Walking a small protein binder across a helical face of an aminopeptidase domain

One asparagine gives this site much of its character: a polar side chain on a helix of the target, set among glycines and alanines so small that a binder can come in close around it. The target is a peptidase M1 membrane alanine aminopeptidase domain-containing protein from Chloroflexota, and the binder is a minibinder of 69 residues. M1 aminopeptidases are zinc enzymes that trim residues from the amino-terminal end of peptides. Nothing here was tested at the bench; the structures and the effects on binding alike come out of a model, and whether any of these designs truly binds is unknown.

Target sequence: MTYDLYGPDTGQYGAPVAVMLESVMAHEVAHQWFYNLVGNDQIEQPWLDESLAQFATWQYYADRYGLGAANGFKASLDARWARVENADIKVGQPVSAYTAKEYSAIAYGRGALFFFALRDQMGQEKFDTFMQDYSRQYAWDIATTDGLKSLAEKDCGCDLTKLFSEWIYAK

Starting binder sequence: MEELTKEELKDIMNNDPDKFSKLVAEIILKMDIDLIQLFFSVEGNYAVLTLLVMEGGKRRIKVYKIKLK

Structure prediction before any mutation:
Amino acid sequence: MTYDLYGPDTGQYGAPVAVMLESVMAHEVAHQWFYNLVGNDQIEQPWLDESLAQFATWQYYADRYGLGAANGFKASLDARWARVENADIKVGQPVSAYTAKEYSAIAYGRGALFFFALRDQMGQEKFDTFMQDYSRQYAWDIATTDGLKSLAEKDCGCDLTKLFSEWIYAK
Amino acid sequence: MEELTKEELKDIMNNDPDKFSKLVAEIILKMDIDLIQLFFSVEGNYAVLTLLVMEGGKRRIKVYKIKLK
């Protein structure tokens, strides 16, 4: 196996580096959307914007560059959680509950992966409705973990208690 | 990864996301890096990982190539 290491490269690998720079900007835009339009308590419930910004970045890759690129980004989320050996550390905790390493792995990794699990349980159509309703309901307002759960349950007509207990709530 | 042909890798990355994720994660974990984002592509007969990493308080872009079977 041969690894070639490059610093920033605008010439030789311009297309992949340009895509990376574009995705960083897309992530920043998504972060402004979920932080500025849909507020949250970034200290007590940081996952509500951090995890959603990561999921939105996955969607950006899927829409712009196709499923292969999106799956690569999803692999980076899996790798984040794997850095803490896939520890069962709940996503819905305040910043103070995590070490810096855990925060990176959980809020940026596991929390984003939760939205794939949520979509699988709700189904694509109801999940898309929920994401729209979440943005509308909490536009210019403060979302909470309990509020997100209740809205998702309303939109799917299903009980998500087990899913949130498994991923989000520390008890 | 290097034991896969280009065609096998493309099939996995498009059609088996869980398997693909495991392959990529195994590579990333060996690198001992503070990974921020990843863009994966297939260029010629290489798997190319374009990484945004944090190193010494700075964001850096690194490119790794893995020759395919």

The asparagine is Asn71 of the target, with Gly68, Ala69 and Gly72 close by in sequence. In the starting model, the binder's first two helices covered this region and ran on toward the target's Ala75, Ala79 and Arg83. Its three strands lay over the target's Pro16, Met20 and Tyr61 and reached the strand near Tyr3. Each trial below was built on the incumbent, the best design so far, and compared with it.

The first trial combined three mutations: Gln37→Asp, Gly56→Asp and Val63→Ile. Gln37, on the binder's first strand, lay against the target's Met20 and Phe73 and hydrogen-bonded with Ser23. Gly56 sat in a loop with no steady contact, and Val63, on the third strand, rested on Tyr6. For this triple variant, the strength of binding was predicted to grow, and it became the incumbent. Asp37 kept the old contacts and added a hydrogen bond with the target's Tyr61. Ile63 gained backbone pairing with Tyr3 and touched Tyr13 as well as Tyr6, while Asp56 still met nothing. The added contacts at 37 and 63 may have helped, but the trial could not divide the credit.

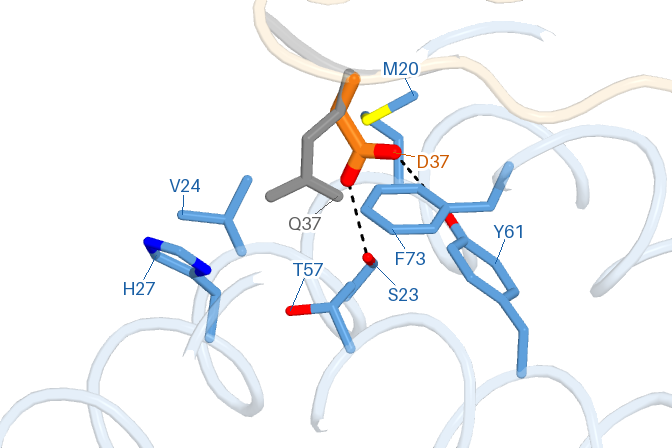
Close-up of Gln37→Asp near the target's Met20, Ser23, Tyr61 and Phe73, with the old side chain gray, the new one orange and the target's residues blue. In every panel, a dashed line is a polar contact in that particular model; some don't hold up in repeat predictions, and the text doesn't count them.

The next trial carried Ile36→Leu, Phe40→Trp and Lys62→Phe. On the first strand, Ile36 only grazed the target's Gln54 and Arg80, and Phe40 only grazed Gly72. Lys62, on the third strand, formed a salt bridge with Asp4. Swap in all three and the design ended up, by prediction, a weaker binder, so the incumbent stayed. Leu36 gained a backbone hydrogen bond to Arg80 and Trp40 still grazed Gly72, but Phe62 found no steady partner. Replacing a positive charge that faced Asp4 with a neutral ring probably cost something, though the three changes were never separated.

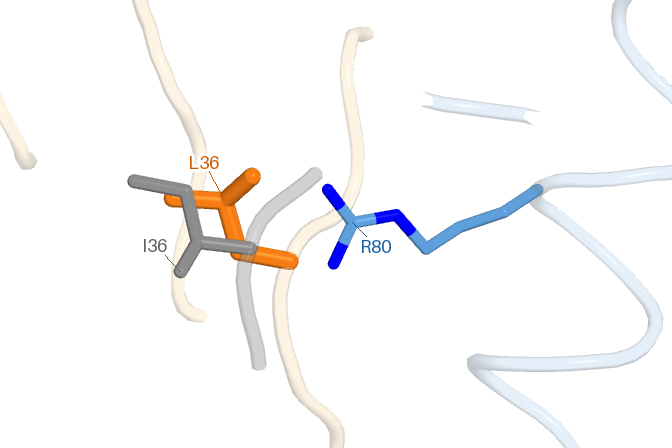
Close-up of Ile36→Leu beside the target's Arg80.

The third trial brought together Phe39→Met, Thr50→Leu and Tyr64→His. Phe39, on the first strand, nestled among the target's Pro16, Val19, Tyr61 and Ala69. Thr50, on the second strand, lay on Pro16 and Met20, and Tyr64, on the third, touched Thr2. Predicted binding, given these mutations, dropped sharply, and the incumbent held. The model could not place the variant reliably, so there were no new contacts to read. Losing the aromatic ring at 39 may have mattered, but this trial alone could not show it.

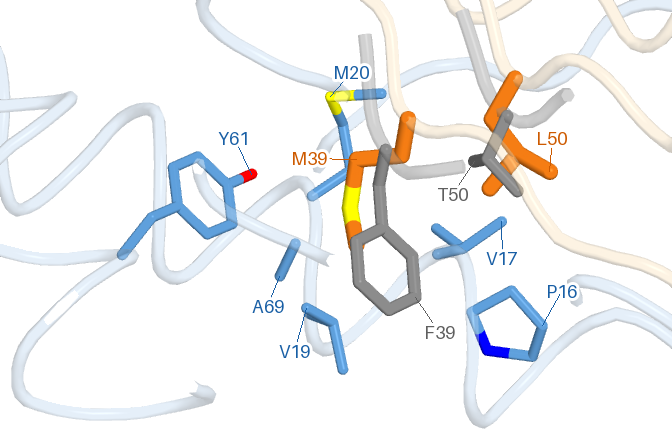
Close-up of Phe39→Met and Thr50→Leu near the target's Pro16, Val19, Met20, Tyr61 and Ala69.

Then came a single mutation, Leu29→Met, on the binder's second helix, where the leucine lay against the target's Ala82. Binding was predicted to go down, and the incumbent was kept. No dependable placement of Met29 emerged, so the contacts do not explain the result. One possibility is that methionine, longer and more flexible, suited the spot less well.

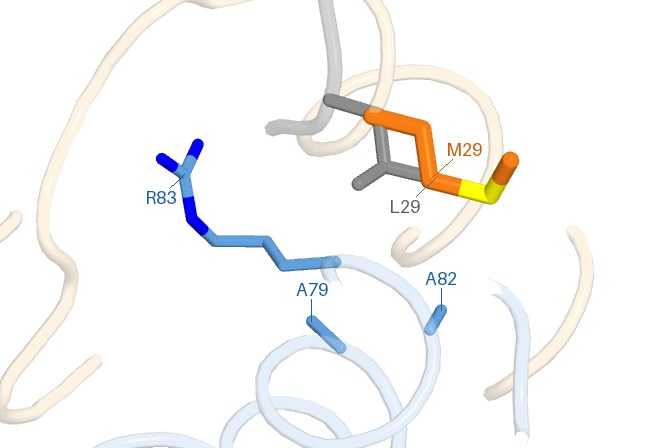
Close-up of Leu29→Met near the target's Ala79, Ala82 and Arg83.

Arg60→Lys followed, on the third strand, where the arginine just brushed the target's Asp4. The mutation probably made no difference to binding, according to the model, and the incumbent was unchanged. Lys60 had no steady contact with the target. Since the original touch was slight and the positive charge was retained, a level result is unsurprising.

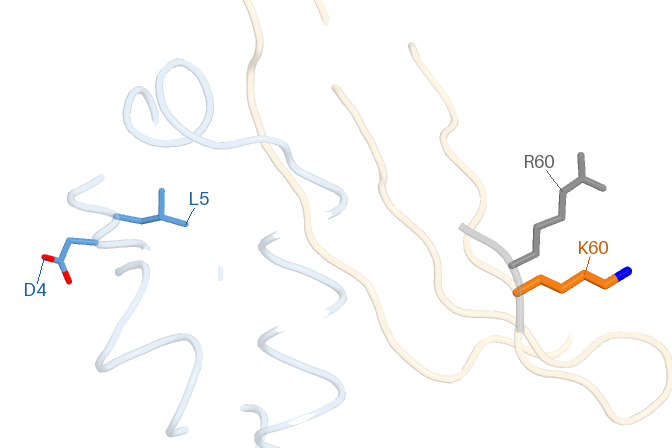
Close-up of Arg60→Lys near the target's Asp4 and Leu5.

Thr50→Ile was tried next, by itself. In the incumbent, Thr50 still lay on the target's Pro16 and Met20. When the mutation was modeled, the complex was predicted to be destabilized, and Thr50 stayed. The pose of the variant was too uncertain to interpret. Isoleucine is bulkier than threonine, so crowding against Pro16 and Met20 is a reasonable guess.

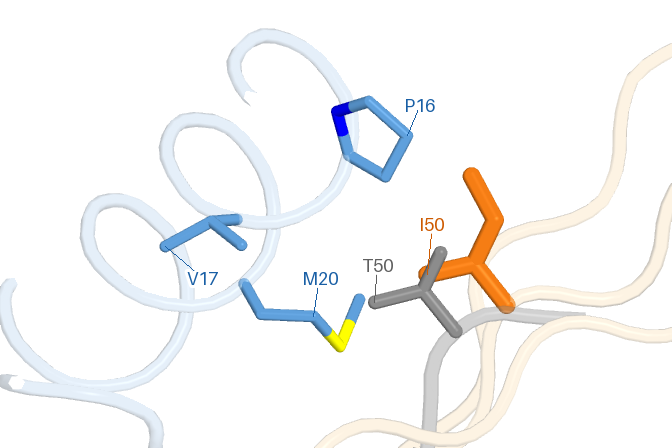
Close-up of Thr50→Ile near the target's Pro16, Val17 and Met20.

In the following trial, Lys65→Leu altered the end of the third strand. Lys65 lay along the target's Tyr3 and hydrogen-bonded with Tyr13. For the leucine variant, the predicted strength of binding persisted, and the incumbent was retained. Leu65 settled on Leu5, Pro8 and Tyr13 and paired through its backbone with Tyr6. Elsewhere, Ile63 lost its backbone pairing with Tyr3, and the binder's Asp34 lost a salt bridge with Arg83. New nonpolar contacts may have roughly offset the polar ones given up.

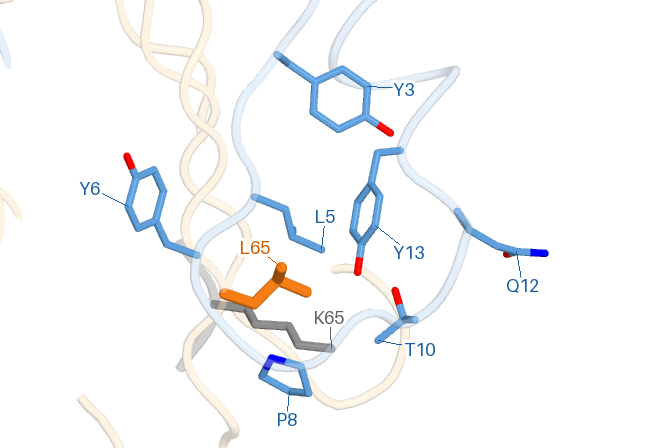
Close-up of Lys65→Leu near the target's Tyr3, Leu5, Tyr6, Pro8 and Tyr13.

Attention then moved to the second helix and Phe20→Tyr. Phe20 sat on the target's Asn71 and Gly72. Swap in the tyrosine and the design was predicted to end up a much weaker binder, so Phe20 remained. The model offered no trustworthy position for Tyr20. The change amounts to one added hydroxyl, which suggests that extra polarity or size was unwelcome there.

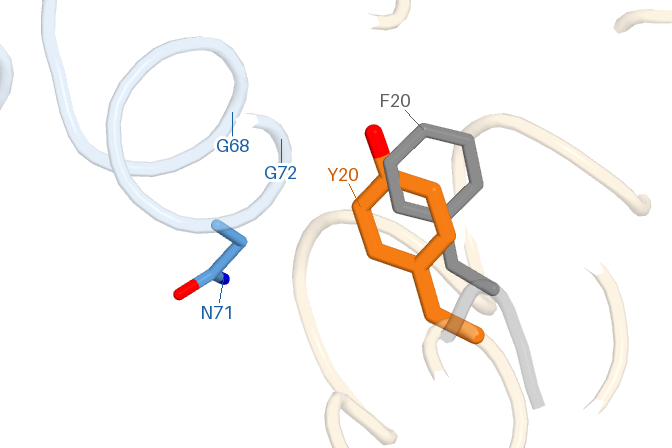
Close-up of Phe20→Tyr near the target's Gly68, Asn71 and Gly72.

Leu35→Ala was the next trial. Leu35, in the loop leading into the first strand, lay on the target's Ser76 and made a backbone hydrogen bond to Arg80. Given this mutation, predicted binding rose by a large margin, and Ala35 joined the incumbent. Ala35 itself only skimmed Ser76 and Arg80. Around it, Ala25 regained the target's Ala79, Leu29 regained Arg83, and Asp34 moved its salt bridge from Arg83 to Arg80. A smaller side chain may have let its neighbors settle closer, although the contacts do not fully account for so large a gain.

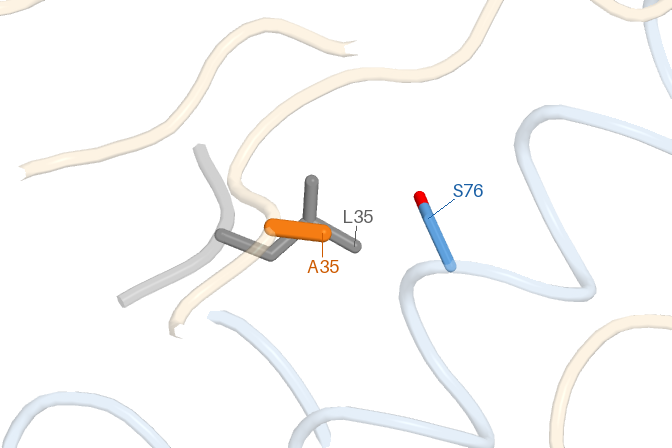
Close-up of Leu35→Ala beside the target's Ser76.

Phe39→Leu then tested position 39 on its own, where the ring still lay among the target's Pro16, Val19, Tyr61 and Ala69. Binding was predicted to go down steeply, and Phe39 stayed. Once more the variant had no reliable pose. Leucine is nonpolar but lacks a ring, so the aromatic group itself seems to matter here, which also agrees with the earlier losing set that contained methionine.

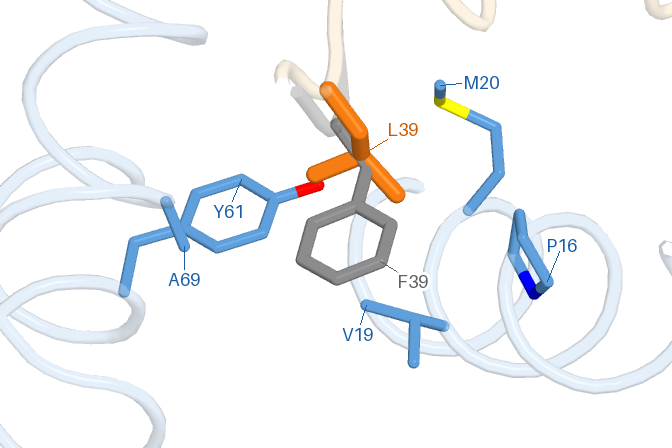
Close-up of Phe39→Leu near the target's Pro16, Val19, Met20, Tyr61 and Ala69.

Ala25→Thr came next, on the second helix, where the alanine rested on the target's Ala79. The mutation probably improved binding, in the model's estimate, and Thr25 was carried forward. It kept the contact with Ala79, while the binder's Leu38 regained Ser76. The likeliest reason is modest: threonine is larger than alanine and can cover more of the surface. Its hydroxyl made no recorded hydrogen bond with the target.

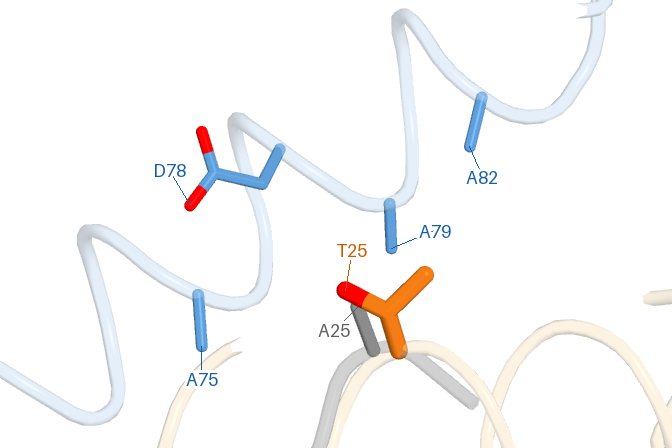
Close-up of Ala25→Thr near the target's Ala75, Asp78, Ala79 and Ala82.

The next trial joined Phe20→Asn, Phe40→Gln and Arg60→Lys. Phe20 still covered the target's Asn71 and Gly72, and Phe40 still grazed Gly72. Arg60 now lay on Thr2 and formed a salt bridge with Asp4. When the three were modeled together, the complex was predicted to be strongly destabilized, and the incumbent stood. None of the new side chains could be placed with confidence. Two aromatic rings had given way to polar groups, a plausible cause, but the trial did not say which change weighed most.

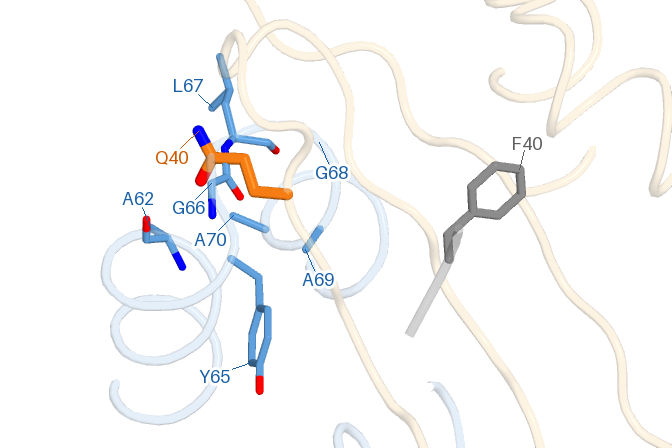
Close-up of Phe40→Gln near the target's Leu67, Gly68 and Ala69, with the variant laid onto the earlier design's pose.

Another set followed: Phe20→Leu, Val48→Ile and Thr50→Val. Phe20 and Thr50 had the contacts already described, and Val48, on the second strand, had no steady one. For this variant, the predicted strength of binding persisted, and the incumbent was left as it was. Leu20 kept Asn71 but not Gly72, Ile48 reached Tyr13, and Val50 held both Pro16 and Met20. Valine is close to threonine in size, which may be why it fitted where isoleucine had not. Any small loss at one position could have been hidden by a gain at another.

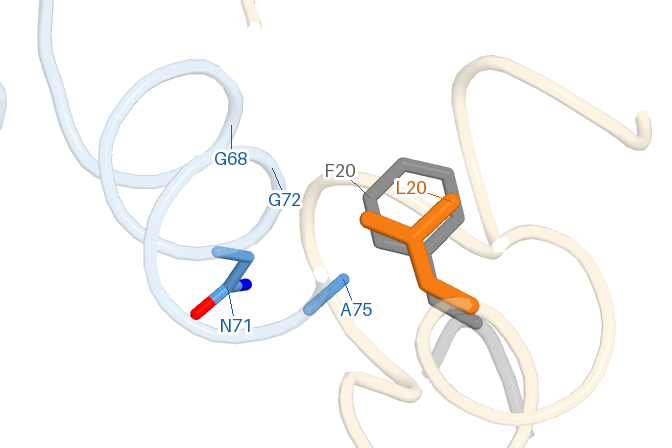
Close-up of Phe20→Leu near the target's Gly68, Asn71, Gly72 and Ala75.

Phe20→Asn was then tried alone, replacing the ring over the target's Asn71 and Gly72. Swap it in and the design was predicted to become a far weaker binder, so Phe20 was kept. This time there was a pose: the side chain of Asn20 hydrogen-bonded to the backbone of Asn71, but its contact with Gly72 was gone. Asp37 also lost its hydrogen bond with Tyr61. One new polar contact probably did not repay the loss of the nonpolar ring. The result also shows that this mutation alone was enough for a large predicted loss, without clearing its companions in the earlier set.

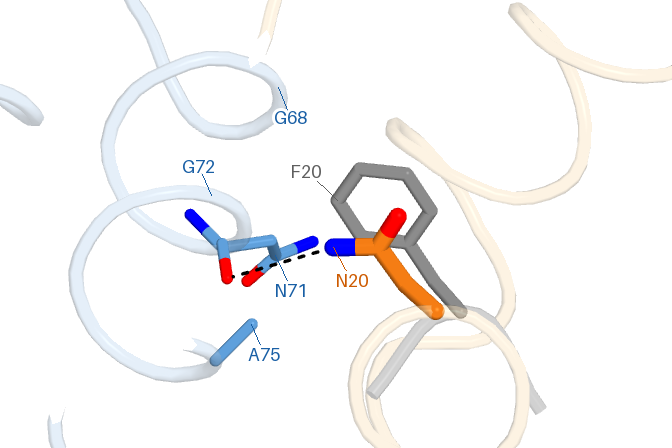
Close-up of Phe20→Asn near the target's Gly68, Asn71, Gly72 and Ala75.

Glu3→Gly, Asn14→Asp and Arg60→Lys made up the next trial. Glu3, in a loop, had no steady contact. The side chain of Asn14, on the first helix, hydrogen-bonded to the backbone of the target's Gly68, and Arg60 kept Thr2 and Asp4. Predicted binding, given these mutations, stayed level, and none was adopted. Asp14 merely brushed Leu67, Gly68 and Asn71, while Gly3 and Lys60 had no steady contact. The Asn14 hydrogen bond may therefore count for little, unless another change made up for it.

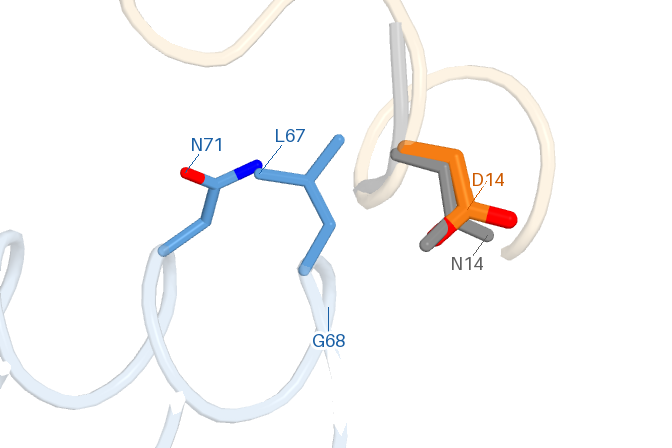
Close-up of Asn14→Asp near the target's Leu67, Gly68 and Asn71.

Last, Arg60→Lys was repeated alone on the newer incumbent, where the arginine touched the target's Thr2 and held its salt bridge with Asp4. Binding was predicted to stay put, and Arg60 remained. Lys60 only grazed Tyr6. The positive charge survived even though the salt bridge did not, which may be why so little changed.

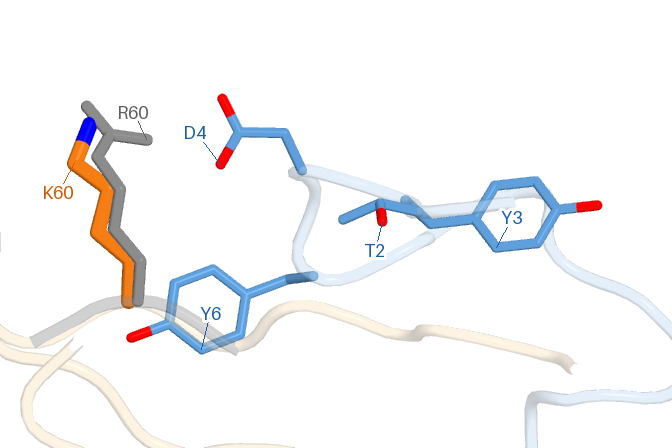
Close-up of Arg60→Lys near the target's Thr2, Tyr3, Asp4 and Tyr6.

The overall best was thus the design that took on Ala25→Thr, which also carried Gln37→Asp, Gly56→Asp, Val63→Ile and Leu35→Ala. It was predicted to bind far more strongly than the start, with a confidently modeled interface.

Final binder sequence: MEELTKEELKDIMNNDPDKFSKLVTEIILKMDIDAIDLFFSVEGNYAVLTLLVMEDGKRRIKIYKIKLK

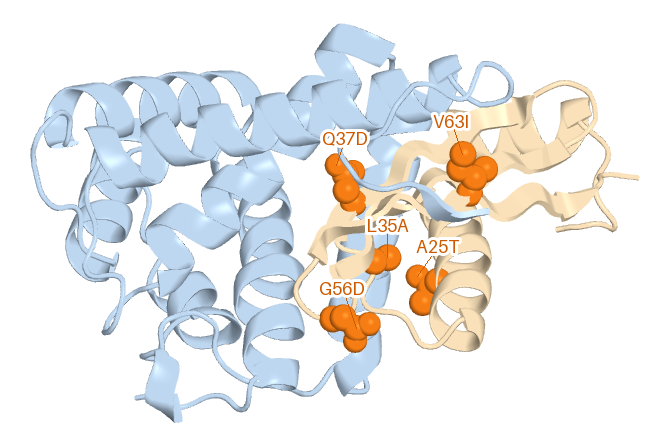
The whole final complex, with the target pale blue, the binder pale orange and the side chains that differ from the start shown as orange spheres.

What, then, does this target want from a binder? The predictions favor an aromatic side chain at position 39, among the target's Pro16, Val19, Tyr61 and Ala69: leucine alone was costly, and methionine appeared in a losing set. Over Asn71 and Gly72, position 20 calls for a nonpolar side chain. Phenylalanine is the safest choice, leucine was tolerated in company, and tyrosine and asparagine each cost a great deal. Position 50, against Pro16 and Met20, favors a compact side chain such as threonine, with valine possible and isoleucine too much.

Along the second helix, the predictions prefer leucine to methionine at 29 and threonine to alanine at 25, beside Ala79. At 35, near Ser76, small alanine is strongly preferred to leucine. Aspartate at 37, within reach of Ser23 and Tyr61, and isoleucine at 63 are promising, but they arrived together with Asp56 and share the credit. Lys62 is worth keeping near Asp4, though its loss was never tested alone. Position 60 accepts arginine or lysine, and 65 accepts lysine or leucine, so both leave room for other design needs. Above all, the predictions advise against putting polar groups at 20, giving up the ring at 39, or adding bulk at 50.